Biochemist: The target is a PilZ domain-containing protein from Sphingomonadales: MTSSTETTSRYQIVAQEDRCAPRASVAIPATLRPSGSSGFSVVVTDLSLAGFACQAVTGIKPGMLCWLTLPGLSGLQAEVVWNNGSMVGCAFARLLNQAVLDLVVSRYRMPQPPMG

The starting antibody Fv, numbered sequentially along each chain, is: VH: QVQLQQSDAELVKPGASVKISCKASGYTFTDYNMHWAKQKPEQGLEWIGYIDPDDGTTKYNEKFKGKATLTADKSSSTAYMQLNSLTSEDSAVYFCKRYELTHWGQGTTLTVSS VL: DIQMTQSPASLSVSVGETVTITCRASENIDEELAWYQQKQGKSPQLLVYAADVLADGVPSRFSGSGSGTQYSLKINSLQSEDFGSYYCQHYREYPFTFGGGTRLEIK

Backbone model:
């Protein structure tokens, strides 16, 4: 029995609950360092087993090798895949461990204290 | 297909200058920094420096400052390395390569002979 | 500058053997290290980057390992096509120096 013409897609509901997808309000403070250069403070807005996205920084180009340092973790090597002028997307050299991904995502889904 | 096509081998006299070219095709030239390396017979490779072809920014191995000058021409998608005041120690094969590590030019052999 | 010390300088080995080539960095390079193969008269070809990540199309008999200042390239079950020269290179900071190379010859 359907009482309205509006239909919620099962795929939309599943996508909303996908634990691998970053939330729109999630922000992970990090350092992005191109190999051979100083690092830049960035905010990671999308994180998966295979890669991440953050705001574009000066001099970052597709094909560059870089190092991402997330809070409390060892650095992660990656390659810049795209840059659209405001954001860059990068692929990790090695897939992340699922447990590491889950830990980082759970920690940064909620507002952080100003100290963080 | 990404290609880096270098200029032909050079035979030059001591004291002269030479300009080696590296023509890029199959990708957007200004998207990648272009690196250069030197390889002497029986010795390893030495990194010379790079150029950002978008804005002309360069960085040199201190050993090659004053010896090598890197330039790029966006309109022809060509990077250049000029070597000055040549001596027999400059005899080597010179490679261009994209920063991303996988694409190298075929090499240009320079022979400096009196 | 970070110096790369590569050993051995040369090896004479038979097809089917296992070979290990090492590179030591003068300071920590945090796995920012590549391995190249170079055939006589050709340009170098990337085998490994990030210390242990195989480049596309590289046979699985090649493997890289290491951390900090100590790194290795291992070739299992050597094939006749594997002889040539091998070089490591760090890309931690400029200048991106290379190891001295290893010439691998078939006995």
């Amino acid at each position: 029995m359907t009482s309205s013409t509006e239909t919620t897609s099962r795929y939309q509901i599943v996508a909303q609950e996908d634990r691998c997808a970053p939330r729109a309000s999630v922000a992970i403070p990090a350092t992005l360092r191109p190999s051979g250069s100083s690092g830049f403070s960035v905010v990671v807005t999308d994180l998966s087993l295979a890669g991440f996205a953050c705001q574009a920084v000066t001099g970052i180009k597709p094909g560059m090798l870089c190092w991402l340092t997330l809070p409390g973790l060892s650095g992660l090597q990656a390659e810049v895949v795209w840059n659209n002028g405001s954001m860059v997307g990068c692929a990790f050299a090695r897939l992340l461990n699922q447990a590491v991904l889950d830990l980082v995502v759970s920690r940064y889904r909620m507002p952080q204290p100003p100290m963080g | 297909q990404v290609q880096l096509q270098q200029s032909d081998a050079e035979l030059v006299k001591p004291g002269a200058s030479v300009k080696i070219s590296c023509k890029a095709s199959g990708y957007t030239f200004t998207d990648y920094n272009m690196h250069w390396a030197k390889q002497k017979p029986e010795q390893g490779l030495e990194w010379i420096g790079y150029i950002d072809p978008d804005d002309g920014t360069t960085k040199y191995n201190e050993k090659f400052k004053g010896k090598a000058t890197l330039t790029a021409d966006k309109s022809s998608s060509t990077a250049y390395m000029q070597l000055n005041s040549l001596t027999s120690e400059d005899s080597a094969v010179y490679f261009c390569k994209r920063y991303e590590l996988t694409h190298w030019g075929q090499g240009t052999t320079l022979t400096v002979s009196s | 500058d970070i110096q790369m010390t590569q050993s051995p300088a040369s090896l004479s080995v038979s097809v089917g053997e296992t070979v290990t080539i090492t590179c030591r960095a003068s300071e920590n390079i945090d796995e920012e290290l590549a391995w190249y193969q170079q055939k006589q008269g050709k340009s170098p070809q990337l085998l490994v980057y990030a210390a242990d990540v195989l480049a596309d199309g590289v046979p699985s008999r090649f493997s890289g390992s290491g951390s900090g200042t100590q790194y290795s390239l291992k070739i299992n079950s050597l094939q006749s096509e594997d002889f040539g020269s091998y070089y490591c290179q760090h890309y931690r900071e400029y200048p991106f120096t290379f190891g001295g190379g290893t010439r691998l010859e078939i006995k």

Where does it sit?

Structural biologist: It covers target strand residues, including Leu65, Trp67 and Gln77, and neighboring loops. Its acidic side chains pair with target Arg33, Lys61 and Arg94. All structures and binding outcomes here are predictions from modeling, not measurements.

Biochemist: What about heavy-chain Y99G and E100R, in CDR-H3?

Structural biologist: Tyr99 rests against target Gly63 and Met64, and Glu100 against Gly63. The pair is expected to hurt badly, and no reliable pose emerges. Losing the ring or adding positive charge near a basic surface could be responsible.

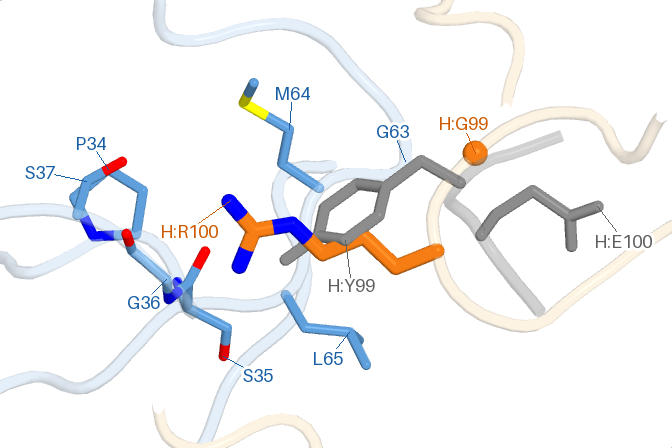
Heavy-chain Y99G and E100R overlaid on the parent's pose near target Gly63 and Met64, with old side chains gray, new ones orange and target residues blue. In every panel, a dashed line is a polar contact in that particular model; the text counts only contacts that most of the models share.

Biochemist: And heavy-chain T102G with light-chain Y94F?

Structural biologist: Thr102 has no steady target contact, while Tyr94, in CDR-L3, lies against target Gly36. This design is expected to help and becomes the parent sequence. Phe94 keeps that contact and Gly102 adds none, so the contacts don't explain the gain.

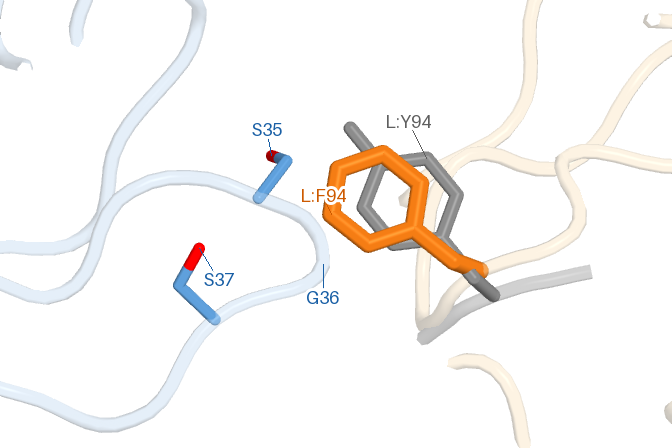
Light-chain Y94F beside target Ser35, Gly36 and Ser37.

Biochemist: How do heavy-chain D54T and Y99F fare?

Structural biologist: Asp54 grazes target Lys61, and Tyr99 spans target Gly63, Met64 and Leu65. Together they are expected to hurt. Thr54 hydrogen-bonds to Lys61, but Phe99 retains only Gly63, and light-chain Val53 leaves target Arg94. Reduced packing may outweigh the new bond.

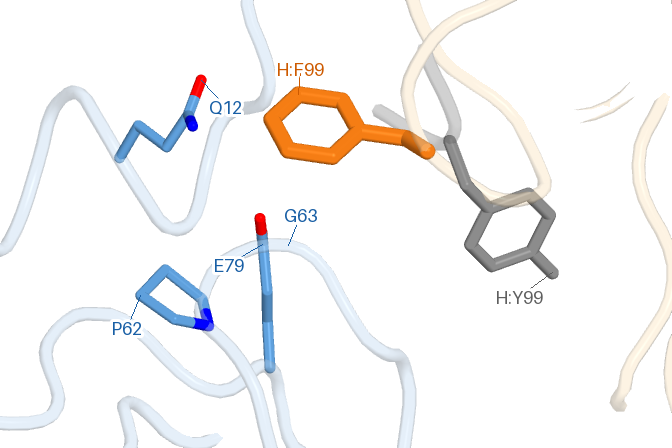
Heavy-chain Y99F near target Pro62 and Gly63, with the parent overlaid on the new pose.

Biochemist: What of heavy-chain E100G with light-chain Y91L?

Structural biologist: Glu100 only brushes target Gly63 and Glu79. Tyr91 contacts target Ser35 and Leu65 and hydrogen-bonds to Gln77. The design is expected to hurt greatly and has no dependable pose. Leucine lacks tyrosine's flat ring and hydroxyl, a plausible cause, though glycine may also loosen CDR-H3.

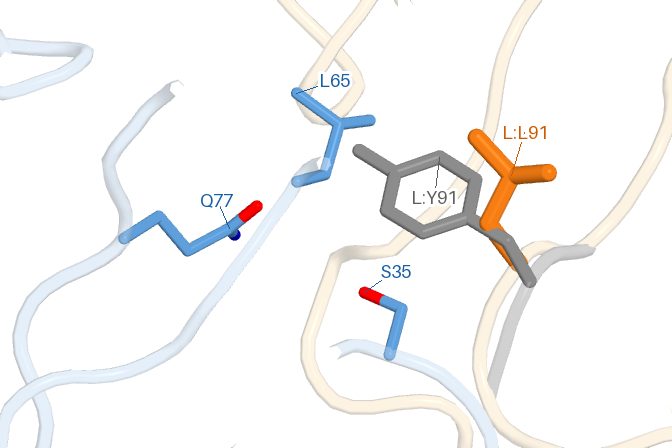
Light-chain Y91L overlaid on the parent's pose near target Ser35, Leu65 and Gln77.

Biochemist: Suppose we combine heavy-chain Y99W with light-chain E32H and F94Y?

Structural biologist: Tyr99 covers target Gly63 through Leu65, and Phe94 meets Gly36. Glu32 forms a salt bridge with target Arg33, hydrogen-bonds to Ser35 and leans on Trp67. These mutations are expected to hurt severely, leaving the placement uncertain. Histidine cannot replace the negative charge, and tryptophan may crowd the surface.

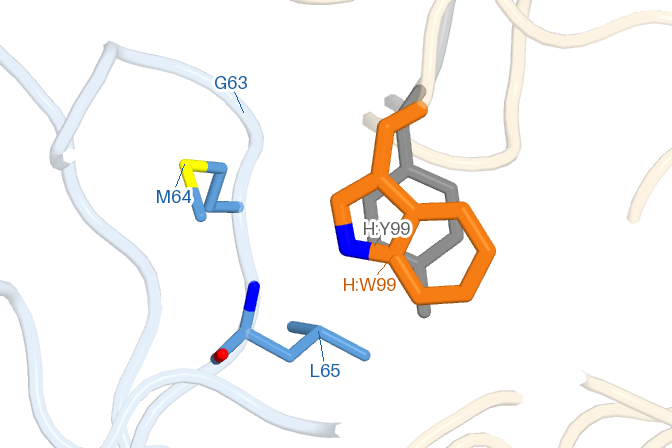
Heavy-chain Y99W overlaid on the parent's pose near target Gly63, Met64 and Leu65.

Biochemist: And heavy-chain Y32S and N33S with light-chain F94H?

Structural biologist: In CDR-H1, Tyr32 contacts target Pro62 and Gly63, and Asn33 meets Lys61. Phe94 sits against target Gly36. The set is expected to hurt considerably. The pose shifts, Ser32 just reaches Pro62, Ser33 loses contact, and light-chain Phe96 leaves target Ser35. New bonds, from His94 to Gly36's backbone and heavy-chain Asp54 to Lys61, apparently cannot compensate.

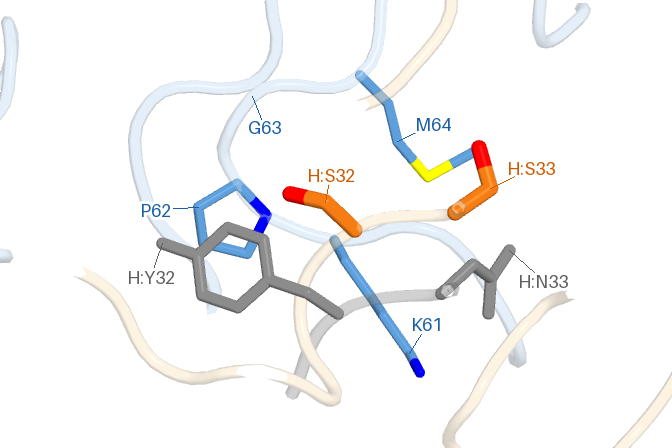
Heavy-chain Y32S and N33S beside target Lys61, Pro62 and Gly63.

Biochemist: What happens with light-chain D30E and D52Y?

Structural biologist: Asp30 skims target Trp67 and Gln77, while Asp52, in CDR-L2, forms a salt bridge with target Arg94. They are expected to hurt a great deal, and no convincing pose results. Removing the charge that pairs with Arg94 is a likely contributor.

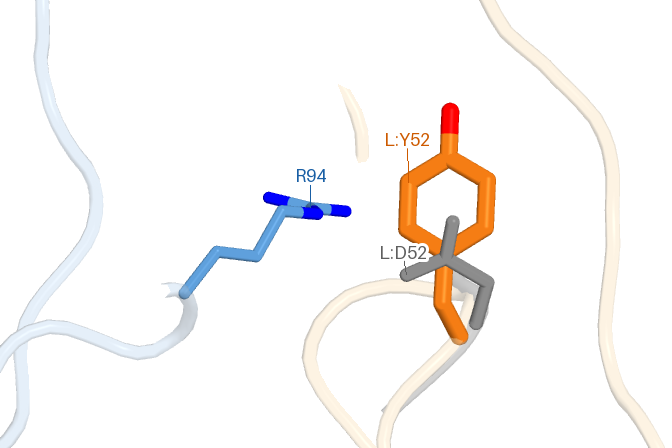
Light-chain D52Y overlaid on the parent's pose near target Arg94.

Biochemist: How about heavy-chain D54F with light-chain E32W?

Structural biologist: Asp54 is at the fringe of target Lys61, and Glu32 engages target Arg33, Ser35 and Trp67. This too is expected to hurt badly, with no trustworthy pose. Both mutations replace an acid near a basic residue with a bulky ring, probably sacrificing charge complementarity.

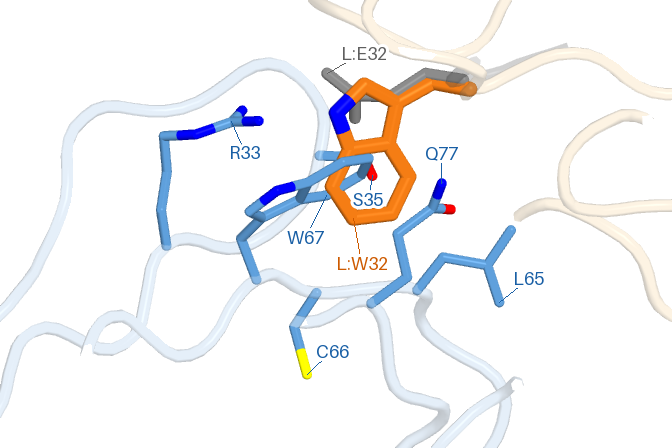
Light-chain E32W overlaid on the parent's pose near target Arg33, Ser35 and Trp67.

Biochemist: And heavy-chain Y32G with light-chain R92H and E93S?

Structural biologist: Tyr32 lies against target Pro62 and Gly63. Arg92 makes a backbone-to-backbone hydrogen bond with target Gly36 but sits near the like-charged Arg33, and Glu93 grazes Gly36. The combination is expected to help greatly and becomes the parent sequence. His92 keeps the bond without the repulsion, while Gly32 and Ser93 make only light contact. Heavy-chain Tyr99 now reaches Pro62, and heavy-chain Glu100 hydrogen-bonds to target Leu65's backbone. Glycine may give CDR-H3 room to settle, but no mutation is isolated.

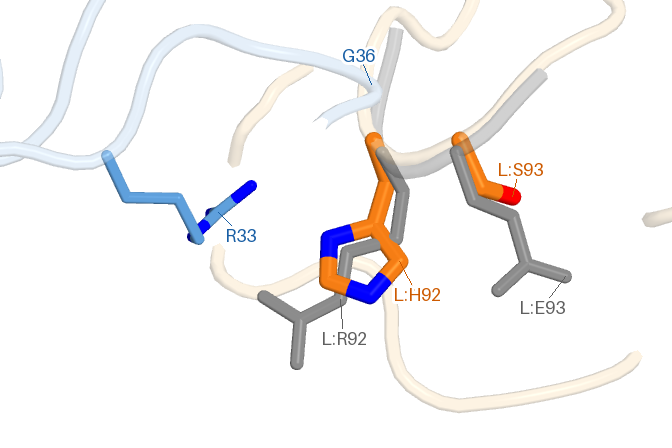
Light-chain R92H and E93S beside target Arg33 and Gly36.

Biochemist: Does lengthening two acids matter, with heavy-chain D52E and light-chain D30E?

Structural biologist: Asp52 nestles against target Lys61 in a salt bridge, and Asp30 brushes target Trp67. The longer pair is expected to hurt. Glu52 keeps the bridge and heavy-chain Asp54 adds another, while Glu30 stays peripheral. However, heavy-chain Thr30 loses its backbone hydrogen bond to Lys61, suggesting that aspartate positions the lysine better.

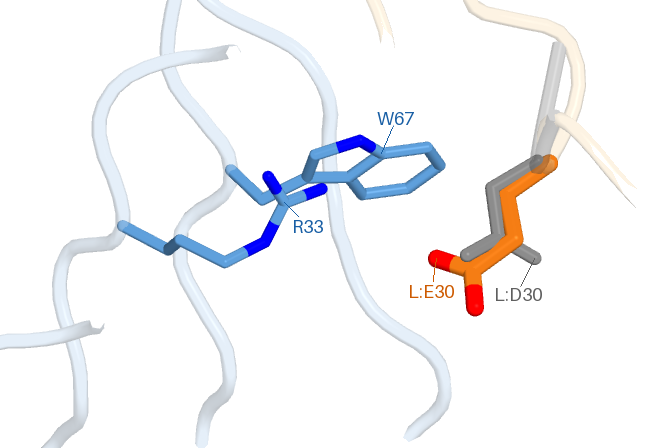
Light-chain D30E beside target Arg33 and Trp67.

Biochemist: What about heavy-chain D52E with light-chain Y91R and F94Y?

Structural biologist: Asp52 pairs with target Lys61, and Phe94 meets Gly36. Tyr91 contacts target Leu65 and both touches and hydrogen-bonds to Ser35 and Gln77. The design is expected to hurt substantially. Glu52 and Tyr94 keep their partners, but Arg91 makes only glancing contacts, and heavy-chain Thr30 again loses Lys61. Despite new bonds elsewhere, the tyrosine at light-chain 91 seems hard to replace.

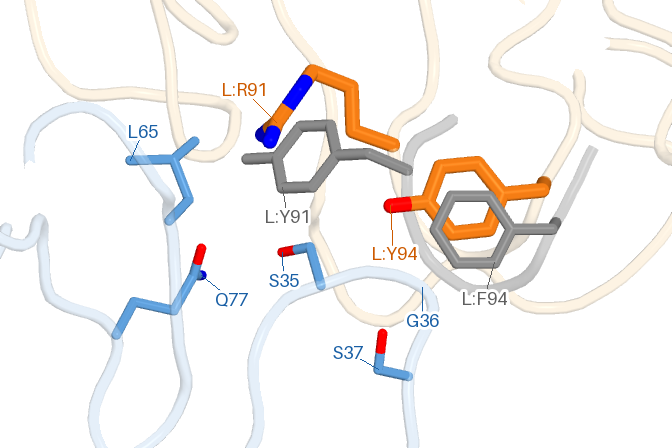
Light-chain Y91R and F94Y near target Ser35, Gly36, Leu65 and Gln77.

Biochemist: And heavy-chain G32W with light-chain D56S and F94H?

Structural biologist: Gly32 skims target Lys61 and Pro62, Asp56 has no consistent partner, and Phe94 touches target Gly36. These are expected to hurt heavily, and the pose becomes unreliable. Tryptophan may refill space that CDR-H3 uses, though the other mutations could contribute.

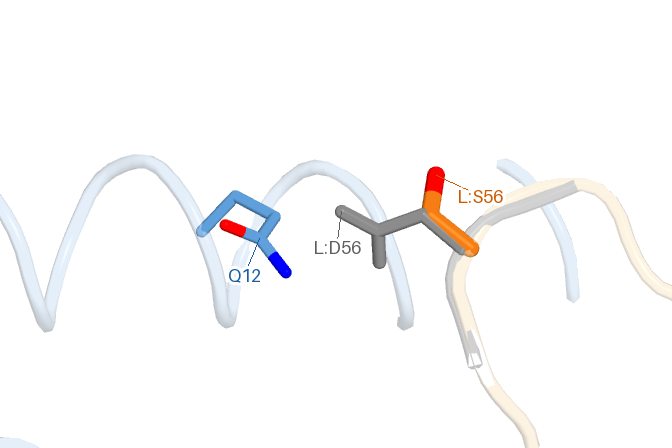
Light-chain D56S overlaid on the parent's pose near target Gln12.

Biochemist: What do heavy-chain E100Q and light-chain H92R do?

Structural biologist: Glu100 contacts target Met64 and hydrogen-bonds to Leu65's backbone, while His92 has the backbone bond to target Gly36. The pair is expected to help, giving a new parent sequence. Gln100 keeps its bond, lies against Leu65 and adds a hydrogen bond to target Ser35, which light-chain Tyr91's backbone releases. Light-chain Tyr49 also reaches Leu65. An amide both donates and accepts hydrogen bonds, which may suit this spot. Arg92 keeps its bond but again neighbors target Arg33, so that repulsion appears tolerable.

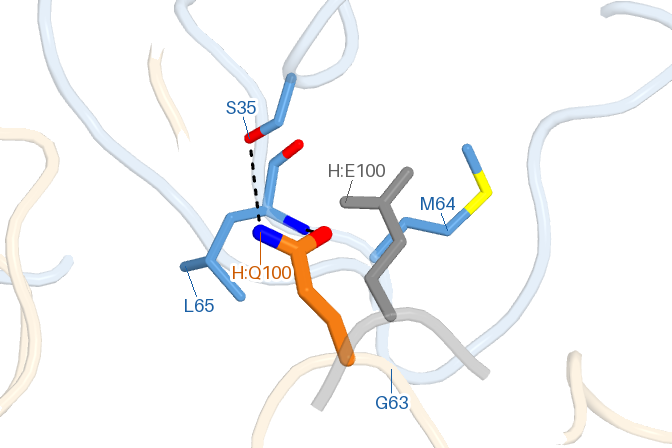
Heavy-chain E100Q beside target Ser35, Met64 and Leu65.

Biochemist: How about light-chain Y49F, V53R and F96H?

Structural biologist: Framework Tyr49 hydrogen-bonds to target Arg10 and contacts Leu65 and Ala93. Val53 rests on target Ala93 and Arg94, and Phe96 on Ser35. The trio is expected to hurt sharply. Phe49 loses its contacts, His96 hardly reaches Ser35, and Arg53 trades packing for a bond to Ala93's backbone. Heavy-chain Gln100 loses its Ser35 bond, and light-chain Glu31 its bond to target Gln77. The losses probably add up.

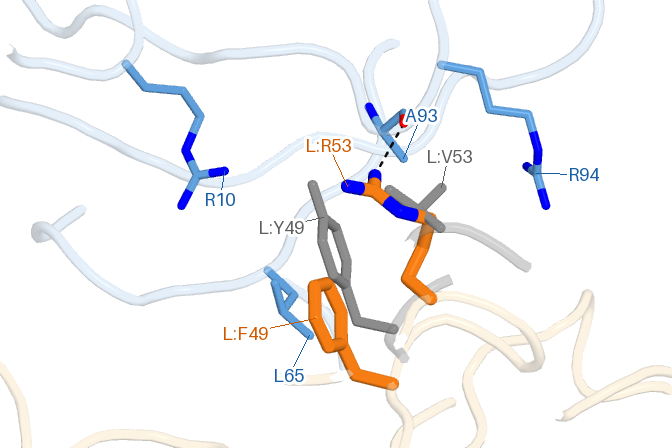
Light-chain Y49F and V53R near target Arg10, Leu65, Ala93 and Arg94.

Biochemist: And heavy-chain G32A with light-chain F94W?

Structural biologist: Gly32 lightly touches target Lys61 and Pro62, and Phe94 lies against Gly36. The added bulk is expected to hurt. Ala32 brushes only Pro62, while Trp94 keeps Gly36 and light-chain Phe96 gains it. Heavy-chain Gln100 loses its bond to target Ser35, perhaps through a small displacement.

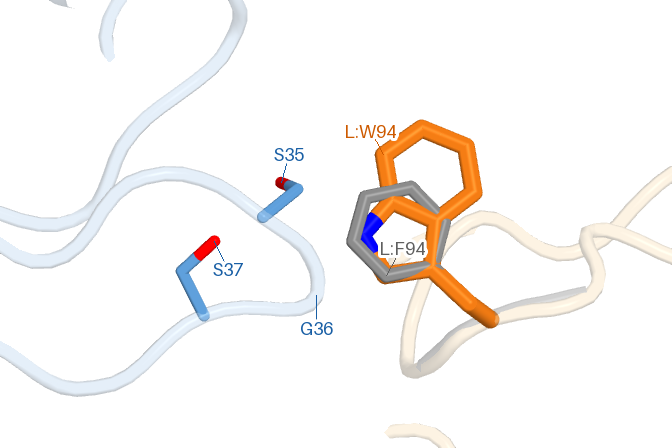
Light-chain F94W beside target Ser35, Gly36 and Ser37.

Biochemist: Which design comes out best?

Structural biologist: The one carrying heavy-chain Y32G, E100Q and T102G with light-chain E93S and Y94F. It has a confidently modeled interface and is predicted to bind far better than the start: VH: QVQLQQSDAELVKPGASVKISCKASGYTFTDGNMHWAKQKPEQGLEWIGYIDPDDGTTKYNEKFKGKATLTADKSSSTAYMQLNSLTSEDSAVYFCKRYQLGHWGQGTTLTVSS VL: DIQMTQSPASLSVSVGETVTITCRASENIDEELAWYQQKQGKSPQLLVYAADVLADGVPSRFSGSGSGTQYSLKINSLQSEDFGSYYCQHYRSFPFTFGGGTRLEIK

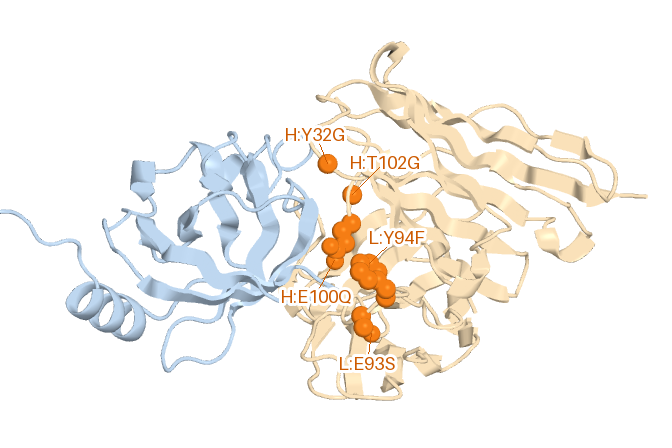
The final complex, with the target pale blue, the binder pale orange and side chains differing from the start as orange spheres.

Biochemist: What does this target want from a binder?

Structural biologist: The predictions favor acids facing its basic residues: heavy-chain Asp52 for target Lys61, light-chain Glu32 for Arg33, and light-chain Glu31 and Asp52 for Arg94. Around target Leu65, they favor heavy-chain Leu101 for nonpolar packing, and heavy-chain Gln100 with light-chain Tyr49 and Tyr91, which both pack and hydrogen-bond. Heavy-chain Tyr99 covers target Pro62 and Gly63, with glycine preferred at heavy-chain 32. Light-chain Phe94 and Phe96 suit target Gly36 and Ser35, and light-chain Val53 supplies compact packing against target Ala93 and Arg94.

The predictions disfavor removing the paired acids, lengthening heavy-chain Asp52, replacing those tyrosines or enlarging heavy-chain Gly32. Since every design combines mutations, each single-position preference remains an inference.